# Designing a minibinder against VapC

The target is the bacterial ribonuclease VapC.

Target sequence: MLIDTDVLIWHLRGNARAEGVIERGATKAISVVTYMEIAQGLRNKEEARRWQSLLANFDISVLQIEERVSSKAMFWMDEFALSHGLEIPDALIAATAETHGLVLLTGNSSDYRFLPGLTIKPFKP

Starting binder sequence: MKMTLEEIQERADSVFAELQQVRRALKRGDSGGAEEDYRRINEEMEELYGEFEEIAKNDDSDAAFRLPILFIQFRRQQRKVRRTLRRLS

The predicted pose of the binder on its target:
């Protein structure tokens, strides 16, 4: 499964439901967009090390933005940015999930449910 | 006048909940007062961030680690609300 930024944030904040869902998952991944969104908000190297250790401790892999990911995101921005307010980070995260055949675990289902071919698992904190 | 880390956390959670309420109202098509609420909410969170930075600059506790994470969460919702408000103008 691909873990959306919001679910990972709940986990980092100590939410028990997020922790349980992430621990039960056999294969766990995040987009590099999610990685960077968290990293940008950290205060110092010690916090960055804690963030990196969490990824290692839970075997969470980071999926890069390959050409097919960026192409899919670009297509979805053309289709849905004006009509549905699709934003660049969400387009890239969703495209990562779709192109890898992964279920997207998210608490923001309404931000994604209009995207064709995307499988969503809703999360409630 | 110095807030504790716990007090900042509680206030920040409340302010984040207010932003979520604004977003839910906008999704229902109710934009009345949303611009003013959005501005007030942002000012409150900026004040809380300033208080946090002052009291926690050398604090490496779990509680001090979780608060930057909440601010990330807020900024993500803030961006979504701002985009919706722009589309309505």
């Amino acid at each position: 499964m691909l873990i959306d930024t919001d679910v990972l944030i709940w986990h980092l904040r100590g939410n028990a439901r997020a922790e349980g869902v992430i621990e039960r998952g056999a294969t766990k991944a995040i987009s590099v967009v999610t990685y960077m969104e968290i990293a940008q908000g950290l205060r110092n190297k010690e916090e960055a090390r804690r963030w990196q250790s969490l990824l290692a401790n839970f075997d969470i892999s980071v999926l890069q933005i390959e050409e097919r990911v960026s192409s899919k995101a670009m297509f979805w921005m053309d289709e849905f940015a004006l009509s549905h307010g699709l934003e660049i980070p969400d387009a890239l995260i969703a495209a990562t999930a779709e192109t890898h055949g992964l279920v997207l675990l998210t608490g923001n289902s309404s931000d994604y449910r209009f995207l064709p071919g995307l499988t969503i698992k809703p999360f409630k904190p | 006048m110095k807030m504790t880390l716990e007090e900042i956390q509680e206030r920040a959670d409340s302010v984040f909940a207010e932003l979520q309420q604004v977003r839910r109202a906008l999704k229902r098509g109710d934009s009345g007062g949303a611009e003013e609420d959005y501005r007030r909410i942002n000012e409150e969170m900026e004040e809380l961030y300033g208080e946090f930075e002052e009291i926690a600059k050398n604090d490496d506790s779990d509680a001090a680690f979780r608060l930057p994470i909440l601010f990330i969460q807020f900024r993500r919702q803030q961006r979504k609300v701002r985009r919706t408000l722009r589309r309505l103008s």

Every structure and every change in binding described here is computed by a model, not measured.

## Trial 1: Gln73Phe

Gln73, in the binder's third helix, packs against target Ile9 and Trp10 and hydrogen-bonds to target Arg13. What happens with an aromatic ring in its place?

Prediction: Binding is much weaker, and the starting design remains the incumbent. Phenylalanine lies against target Asp6 and Ile9, giving up Trp10 and the hydrogen bond. Binder Arg66 and Ile69 also lose their packing on Arg13. A few contacts form elsewhere, but this site probably needs glutamine's particular shape and hydrogen bonding.

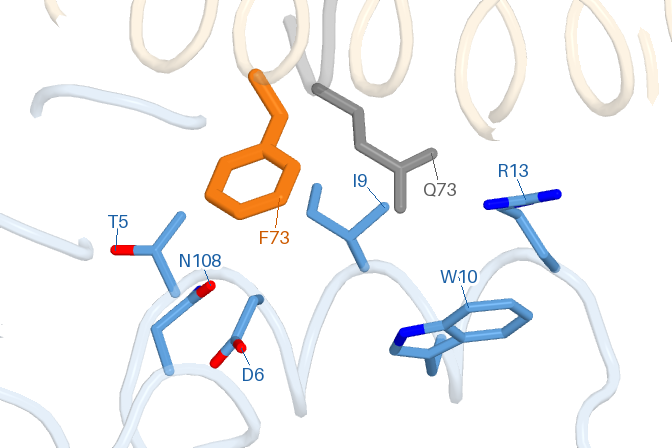
Gln73Phe near target Asp6, Ile9, Trp10 and Arg13, with the old side chain gray, the new one orange and target residues blue. Only one of the repeated predictions is pictured each time, with dashes for its possible hydrogen bonds; some don't hold up in repeat predictions, and the text doesn't count them.

## Trial 2: Gln73Lys

Can lysine, long and polar, take over Gln73's contacts with target Ile9, Trp10 and Arg13?

Prediction: The mutant underperforms badly in silico, and Gln73 stays. The model cannot place this binder reliably, so its contacts are uncertain. Plausibly, lysine cannot accept a hydrogen bond from Arg13 as glutamine can, and repels it instead.

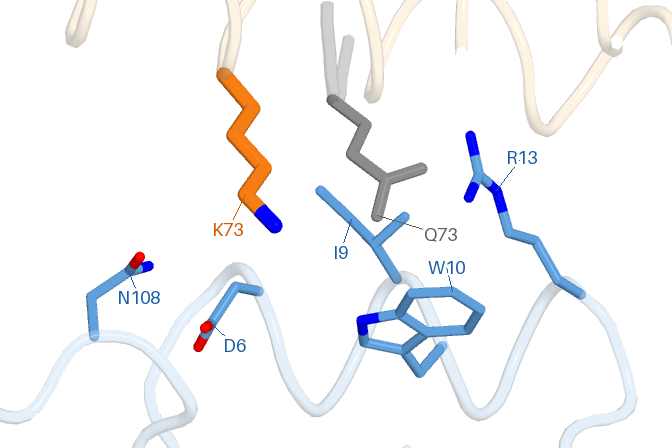
Gln73Lys with target Ile9, Trp10 and Arg13.

## Trial 3: Arg66Gln

Binder Arg66, earlier in the same helix, rests against target Arg13. How does a neutral amide compare?

Prediction: Binding is stronger, and Arg66Gln enters the incumbent. Glutamine hydrogen-bonds to the backbone of target Leu12, and removing a positive charge beside Arg13 probably relieves repulsion. The gain comes despite a few lost contacts, including a salt bridge from binder Lys80 to target Glu87.

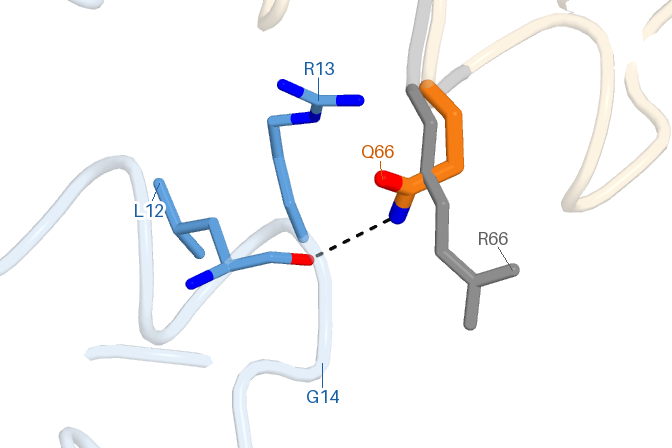
Arg66Gln with target Leu12, Arg13 and Gly14.

## Trial 4: Asp13Glu

Asp13, in the binder's first helix, forms a salt bridge with target Arg13. Does a longer acid make a difference?

Prediction: Binding is about the same, so Asp13 stays. Glutamate keeps the salt bridge, although binder Leu70 no longer packs on that arginine. Either acid seems able to reach it.

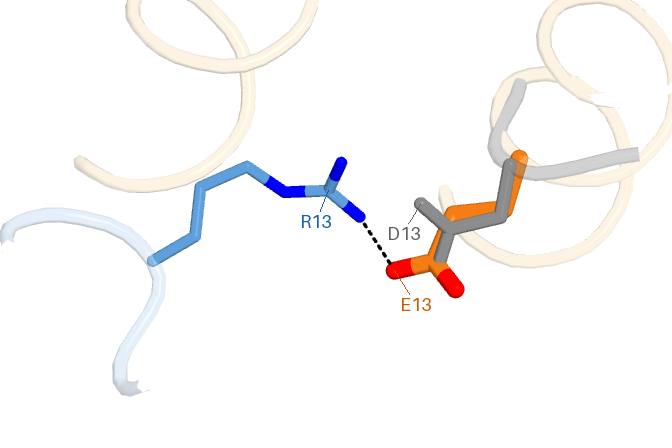
Asp13Glu with target Arg13.

## Trial 5: Arg83Met

Late in the third helix, binder Arg83 lies against Gly85 and Glu87 in a target loop. What does an uncharged methionine do here?

Prediction: The mutant is level with the incumbent in silico and is set aside. Methionine only grazes Glu87. Binder Lys80 regains its salt bridge to that residue, while binder Arg87 loses two hydrogen bonds to the target backbone. These changes may offset one another, or simply matter little.

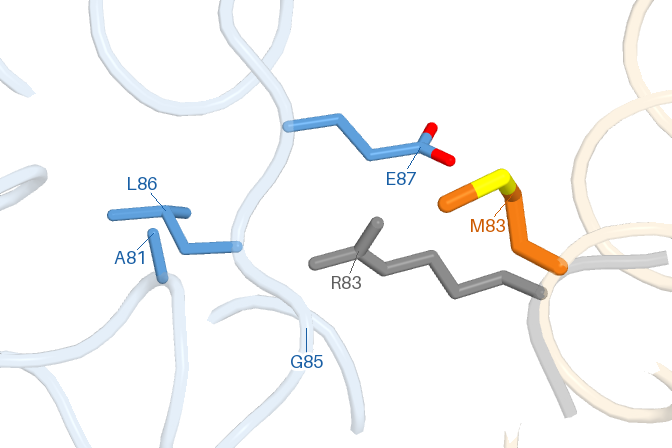
Arg83Met with target Gly85, Leu86 and Glu87.

## Trial 6: Lys80Ile

Binder Lys80, in the third helix, forms salt bridges with target Asp90 and Asp111. How does a branched hydrophobic residue fare there?

Prediction: Binding is weaker, and Lys80 is retained. Isoleucine makes only glancing contact with target Asn108 and Asp111. Both salt bridges disappear, as do binder Arg23's bridge to Asp111 and binder Arg87's hydrogen bonds. This acidic patch likely needs a positive partner with enough reach.

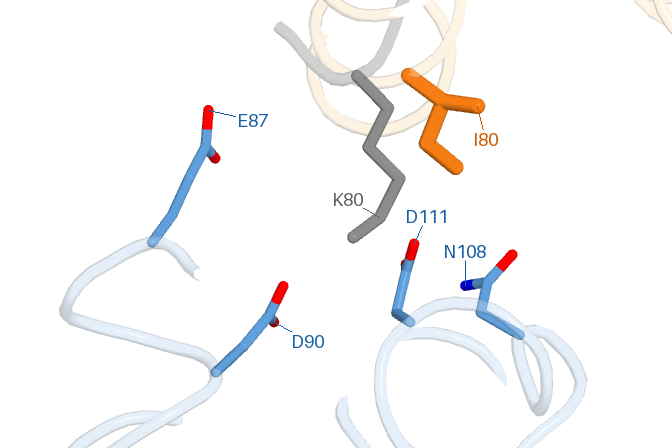
Lys80Ile with target Glu87, Asp90, Asn108 and Asp111.

## Trial 7: Ala64Val

Binder Ala64, near the start of the third helix, just brushes target Arg43 and Glu47. What follows from enlarging it to valine?

Prediction: The valine variant underperforms in silico and is dropped. Valine still scarcely meets Arg43, while the backbones of binder Ala56 and Asp59 lose their hydrogen bonds to it. The added bulk may disturb the way the binder cradles this arginine.

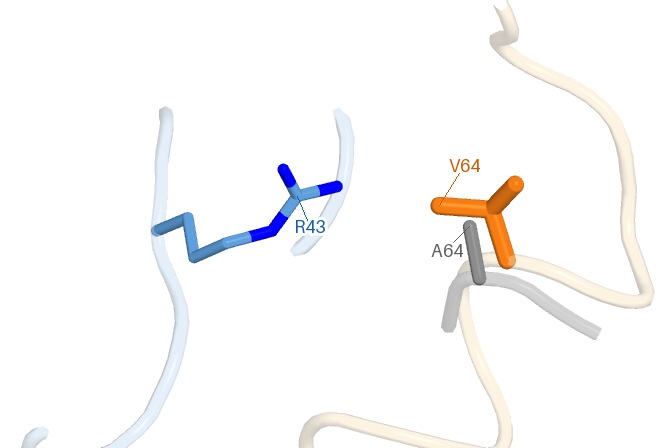
Ala64Val with target Arg43.

## Trial 8: Ala64Met

Does flexible methionine behave differently in place of Ala64, with its light contact on target Arg43 and Glu47?

Prediction: Binding is again weaker, so Ala64 stays. Methionine adds no substantial contact, the same two backbone hydrogen bonds vanish, and binder Gln73 leaves target Trp10. Since methionine suits helices well, size is a likelier explanation for both results than valine's branching.

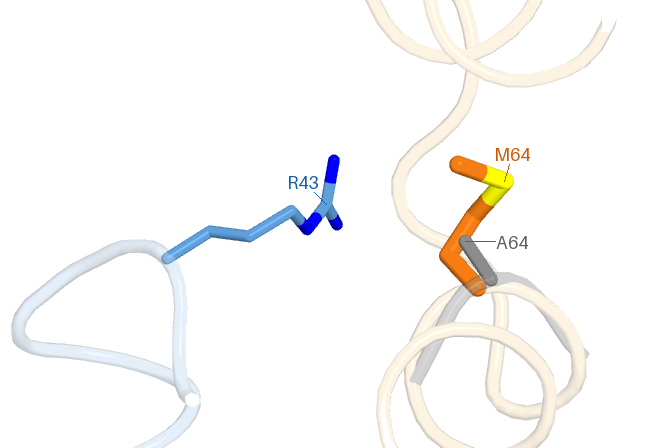
Ala64Met with target Arg43.

## Trial 9: Arg87Leu

Arg87, near the binder's C-terminus, hydrogen-bonds to the backbone of target Leu82 and Ser83 and packs on target His84. What is the effect of leucine?

Prediction: Binding is essentially unchanged, and the incumbent stands. Leucine only skims target Leu82, His84 and Gly85. The lost hydrogen bonds apparently contribute little, perhaps because water can replace them at the edge of the interface.

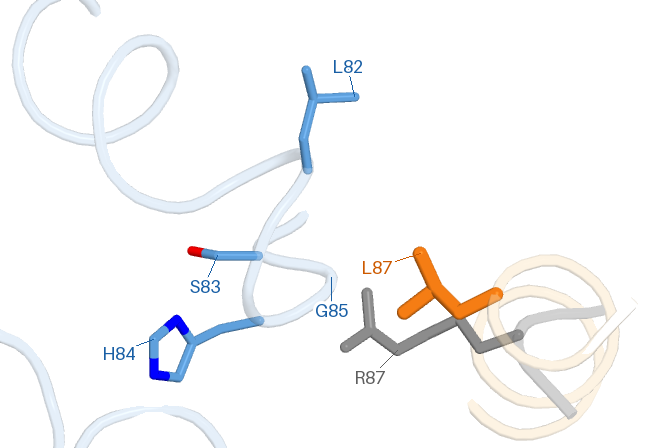
Arg87Leu with target Leu82, Ser83, His84 and Gly85.

## Trial 10: Pro68Asn

Binder Pro68 sits within the third helix and packs against target Arg43. How does asparagine perform in this spot?

Prediction: It outperforms the incumbent in silico, and Pro68Asn is carried forward alongside Arg66Gln. Asparagine hydrogen-bonds to target Glu47 and the backbone of target Gly41, and packs on Arg43 and Glu47. Binder Phe65 gains contact with target Leu12, though a few contacts lapse, including Gln66's hydrogen bond. The compact amide probably satisfies polar groups that proline cannot, and removing proline may also steady the helix.

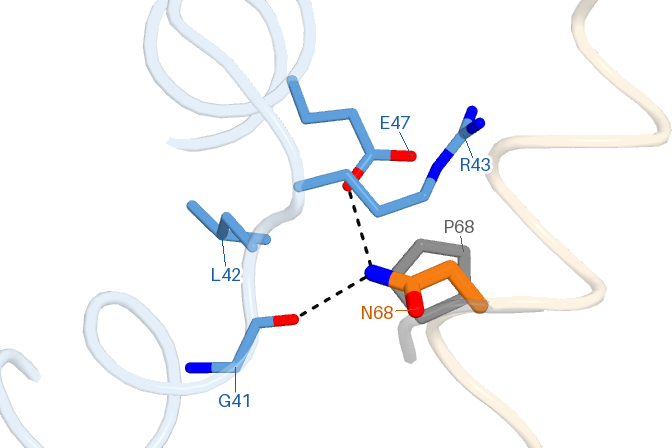
Pro68Asn with target Gly41, Leu42, Arg43 and Glu47.

## Trial 11: Arg87Trp

In the new incumbent, binder Arg87 packs on target His84 and Gly85 and hydrogen-bonds to the His84 backbone. What does a large aromatic residue do?

Prediction: There is no clear change in binding, so Arg87 remains. Tryptophan keeps the packing without the hydrogen bond. As with leucine, this suggests a permissive position.

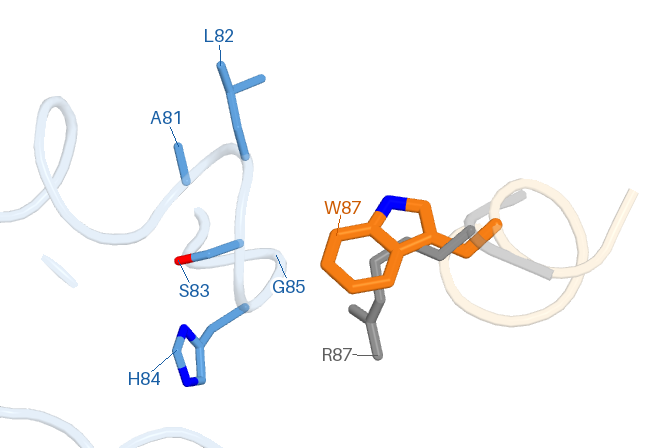
Arg87Trp with target His84 and Gly85.

## Trial 12: Phe65Met

Binder Phe65, early in the third helix, packs against target Leu12, Glu47 and Arg50. Can methionine stand in for the ring?

Prediction: The two designs perform alike in silico, and Phe65 is kept. Methionine holds on to Glu47 and Arg50 but not Leu12, and binder Asn68 stops packing on Glu47. The ring itself appears unnecessary.

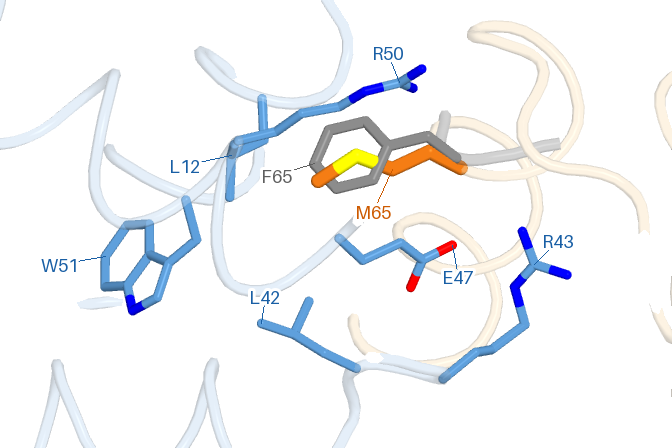
Phe65Met with target Leu12, Glu47 and Arg50.

## Trial 13: Arg83Leu

Binder Arg83 now forms a salt bridge with target Asp111, hydrogen-bonds to the backbone of target Gly85 and packs on Gly85 and Glu87. How does leucine compare?

Prediction: Binding holds roughly steady, and the mutation is not adopted. Leucine retains only the packing on Glu87. Binder Lys80 picks up a salt bridge to that glutamate, which might compensate, though Arg83 may just be dispensable.

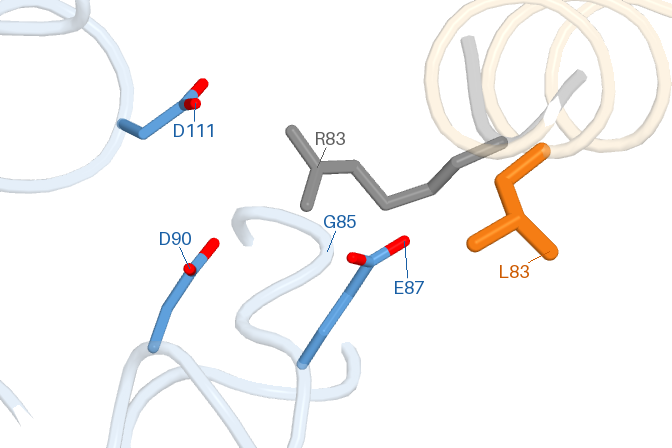
Arg83Leu with target Gly85, Glu87 and Asp111.

## Trial 14: Phe65Gly

What happens when glycine removes binder Phe65's side chain, which covers target Leu12, Glu47 and Arg50?

Prediction: The mutant matches the incumbent in silico, and Phe65 stays. Glycine comes only lightly into contact with target Arg43, Glu47 and Arg50. Binder Gln66 recovers its hydrogen bond to Leu12, while binder Arg23 and Lys27 lose their links to target Asp111 and Ser110. The contacts do not explain why so much packing can go without cost.

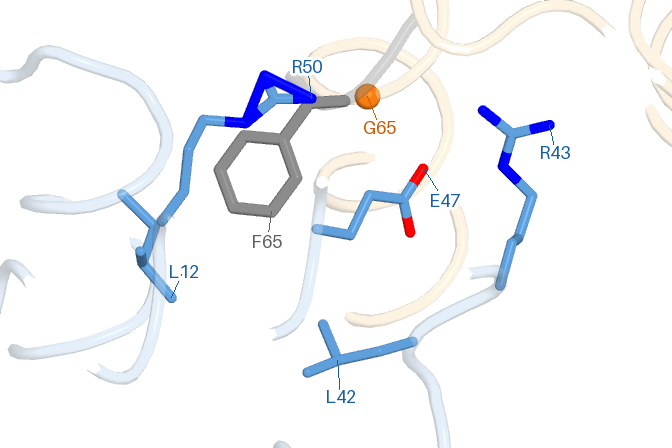
Phe65Gly with target Leu12, Arg43, Glu47 and Arg50.

## Trial 15: Phe52Leu

Phe52, in the binder's second helix, packs against target Arg43. What changes with the smaller leucine?

Prediction: Binding is weaker, so the incumbent keeps Phe52. Leucine has no consistent contact with the target, and binder Phe16 loses its packing on target Trp10. An aromatic face can interact favorably with arginine's flat, charged end, and leucine probably lacks both that chemistry and the reach.

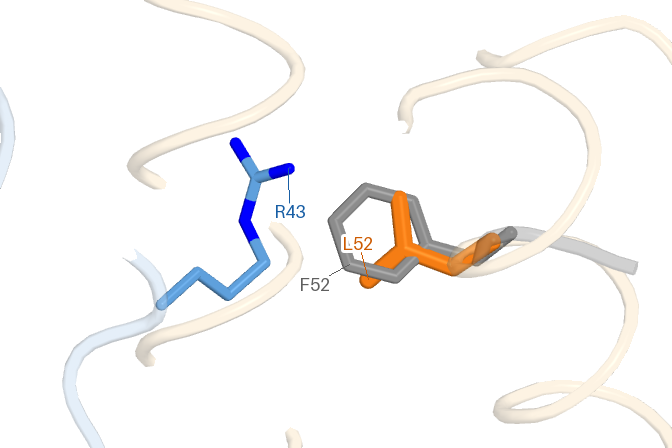
Phe52Leu with target Arg43.

## Trial 16: Asn68Arg

Binder Asn68 hydrogen-bonds to target Glu47 and the Gly41 backbone, and packs on target Arg43. How does arginine fare among these neighbors?

Prediction: This variant underperforms in silico, leaving Asn68 in place. Arginine forms a salt bridge with Glu47 and packs on target Leu42, but it loses the Gly41 bond and brings positive charge close to Arg43. Binder Phe52 and Asp59 both lose hold of Arg43. Repulsion and crowding likely outweigh the new bridge.

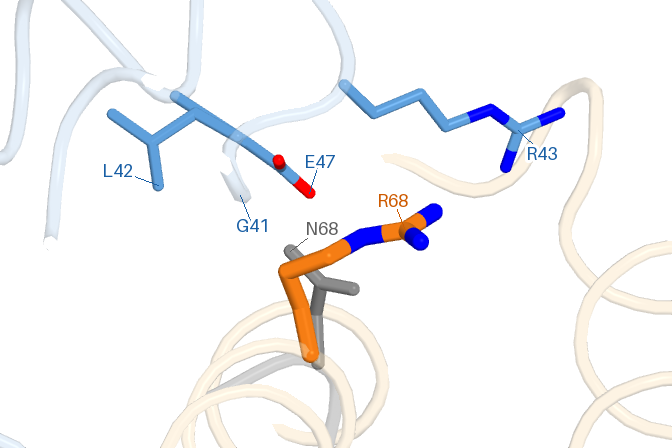
Asn68Arg with target Gly41, Leu42, Arg43 and Glu47.

## Trial 17: Arg83Met

With Asn68 present, binder Arg83 contacts target Gly85, Glu87 and Asp111. What does methionine do in this background?

Prediction: Once more binding scarcely moves, and Arg83 remains. Methionine packs on Glu87 but gives up the hydrogen bond to Gly85 and the salt bridge to Asp111. No replacement bridge appears this time, which suggests that Arg83's charge matters little.

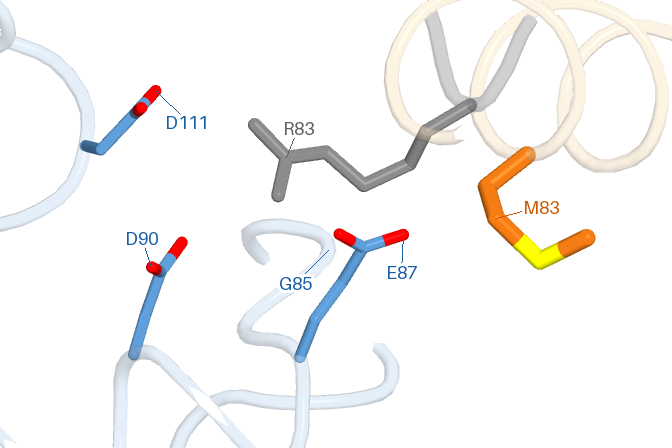
Arg83Met with target Gly85, Glu87 and Asp111.

## Trial 18: Asp62Leu

Binder Asp62, at the start of the third helix, forms a salt bridge with target Arg50. What results from exchanging the acid for leucine?

Prediction: Binding is stronger, and Asp62Leu joins the incumbent. Leucine packs against Arg50, whose long side chain offers nonpolar surface as well as charge. Covering that surface may be worth more than a salt bridge that competes with water.

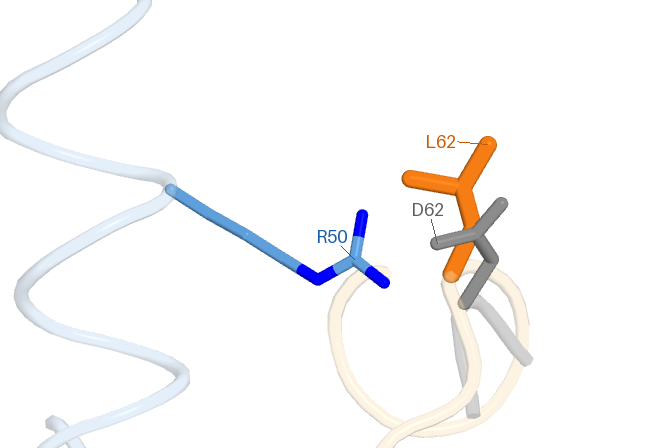
Asp62Leu with target Arg50.

## What this target wants from a binder

The best design combines Asp62Leu, Arg66Gln and Pro68Asn. Its predicted binding is much stronger than that of the starting design, and its interface is modelled with confidence.

Final binder sequence: MKMTLEEIQERADSVFAELQQVRRALKRGDSGGAEEDYRRINEEMEELYGEFEEIAKNDDSLAAFQLNILFIQFRRQQRKVRRTLRRLS

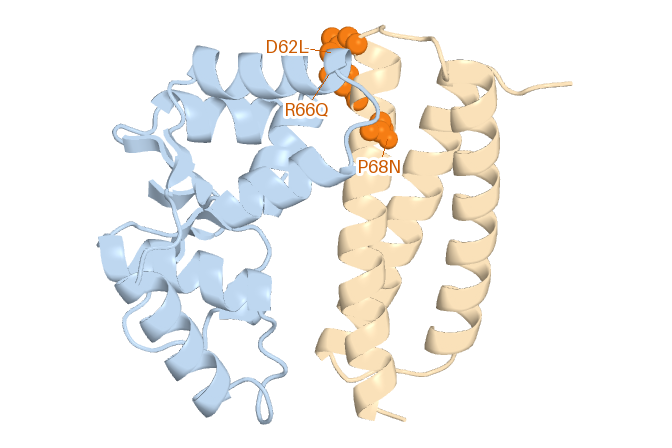
The final complex, with the target pale blue, the binder pale orange and side chains that differ from the start shown as orange spheres.

The predictions favor an interface carried mainly by the binder's third helix. Near target Arg13, they favor neutral amides: Gln73, which hydrogen-bonds to it and packs on target Ile9 and Trp10, and Gln66, which now packs against it. Either acid at binder position 13 can pair with this arginine.

Around target Arg43, they favor aromatic Phe52, small Ala64 and compact, polar Asn68, with the backbones of binder Ala56 and Asp59 free to accept hydrogen bonds. Target Arg50 is better served by hydrophobic Leu62 than by aspartate, while target Asp90 and Asp111 call for a positive charge at binder position 80. Binder positions 65, 83 and 87 tolerate every replacement tried, despite their many contacts.

The predictions argue against positive charge at binder positions 66, 68 and 73, which all lie beside target arginines. They also disfavor phenylalanine at 73, extra bulk at 64, and trading Phe52 or Lys80 for a shorter aliphatic side chain.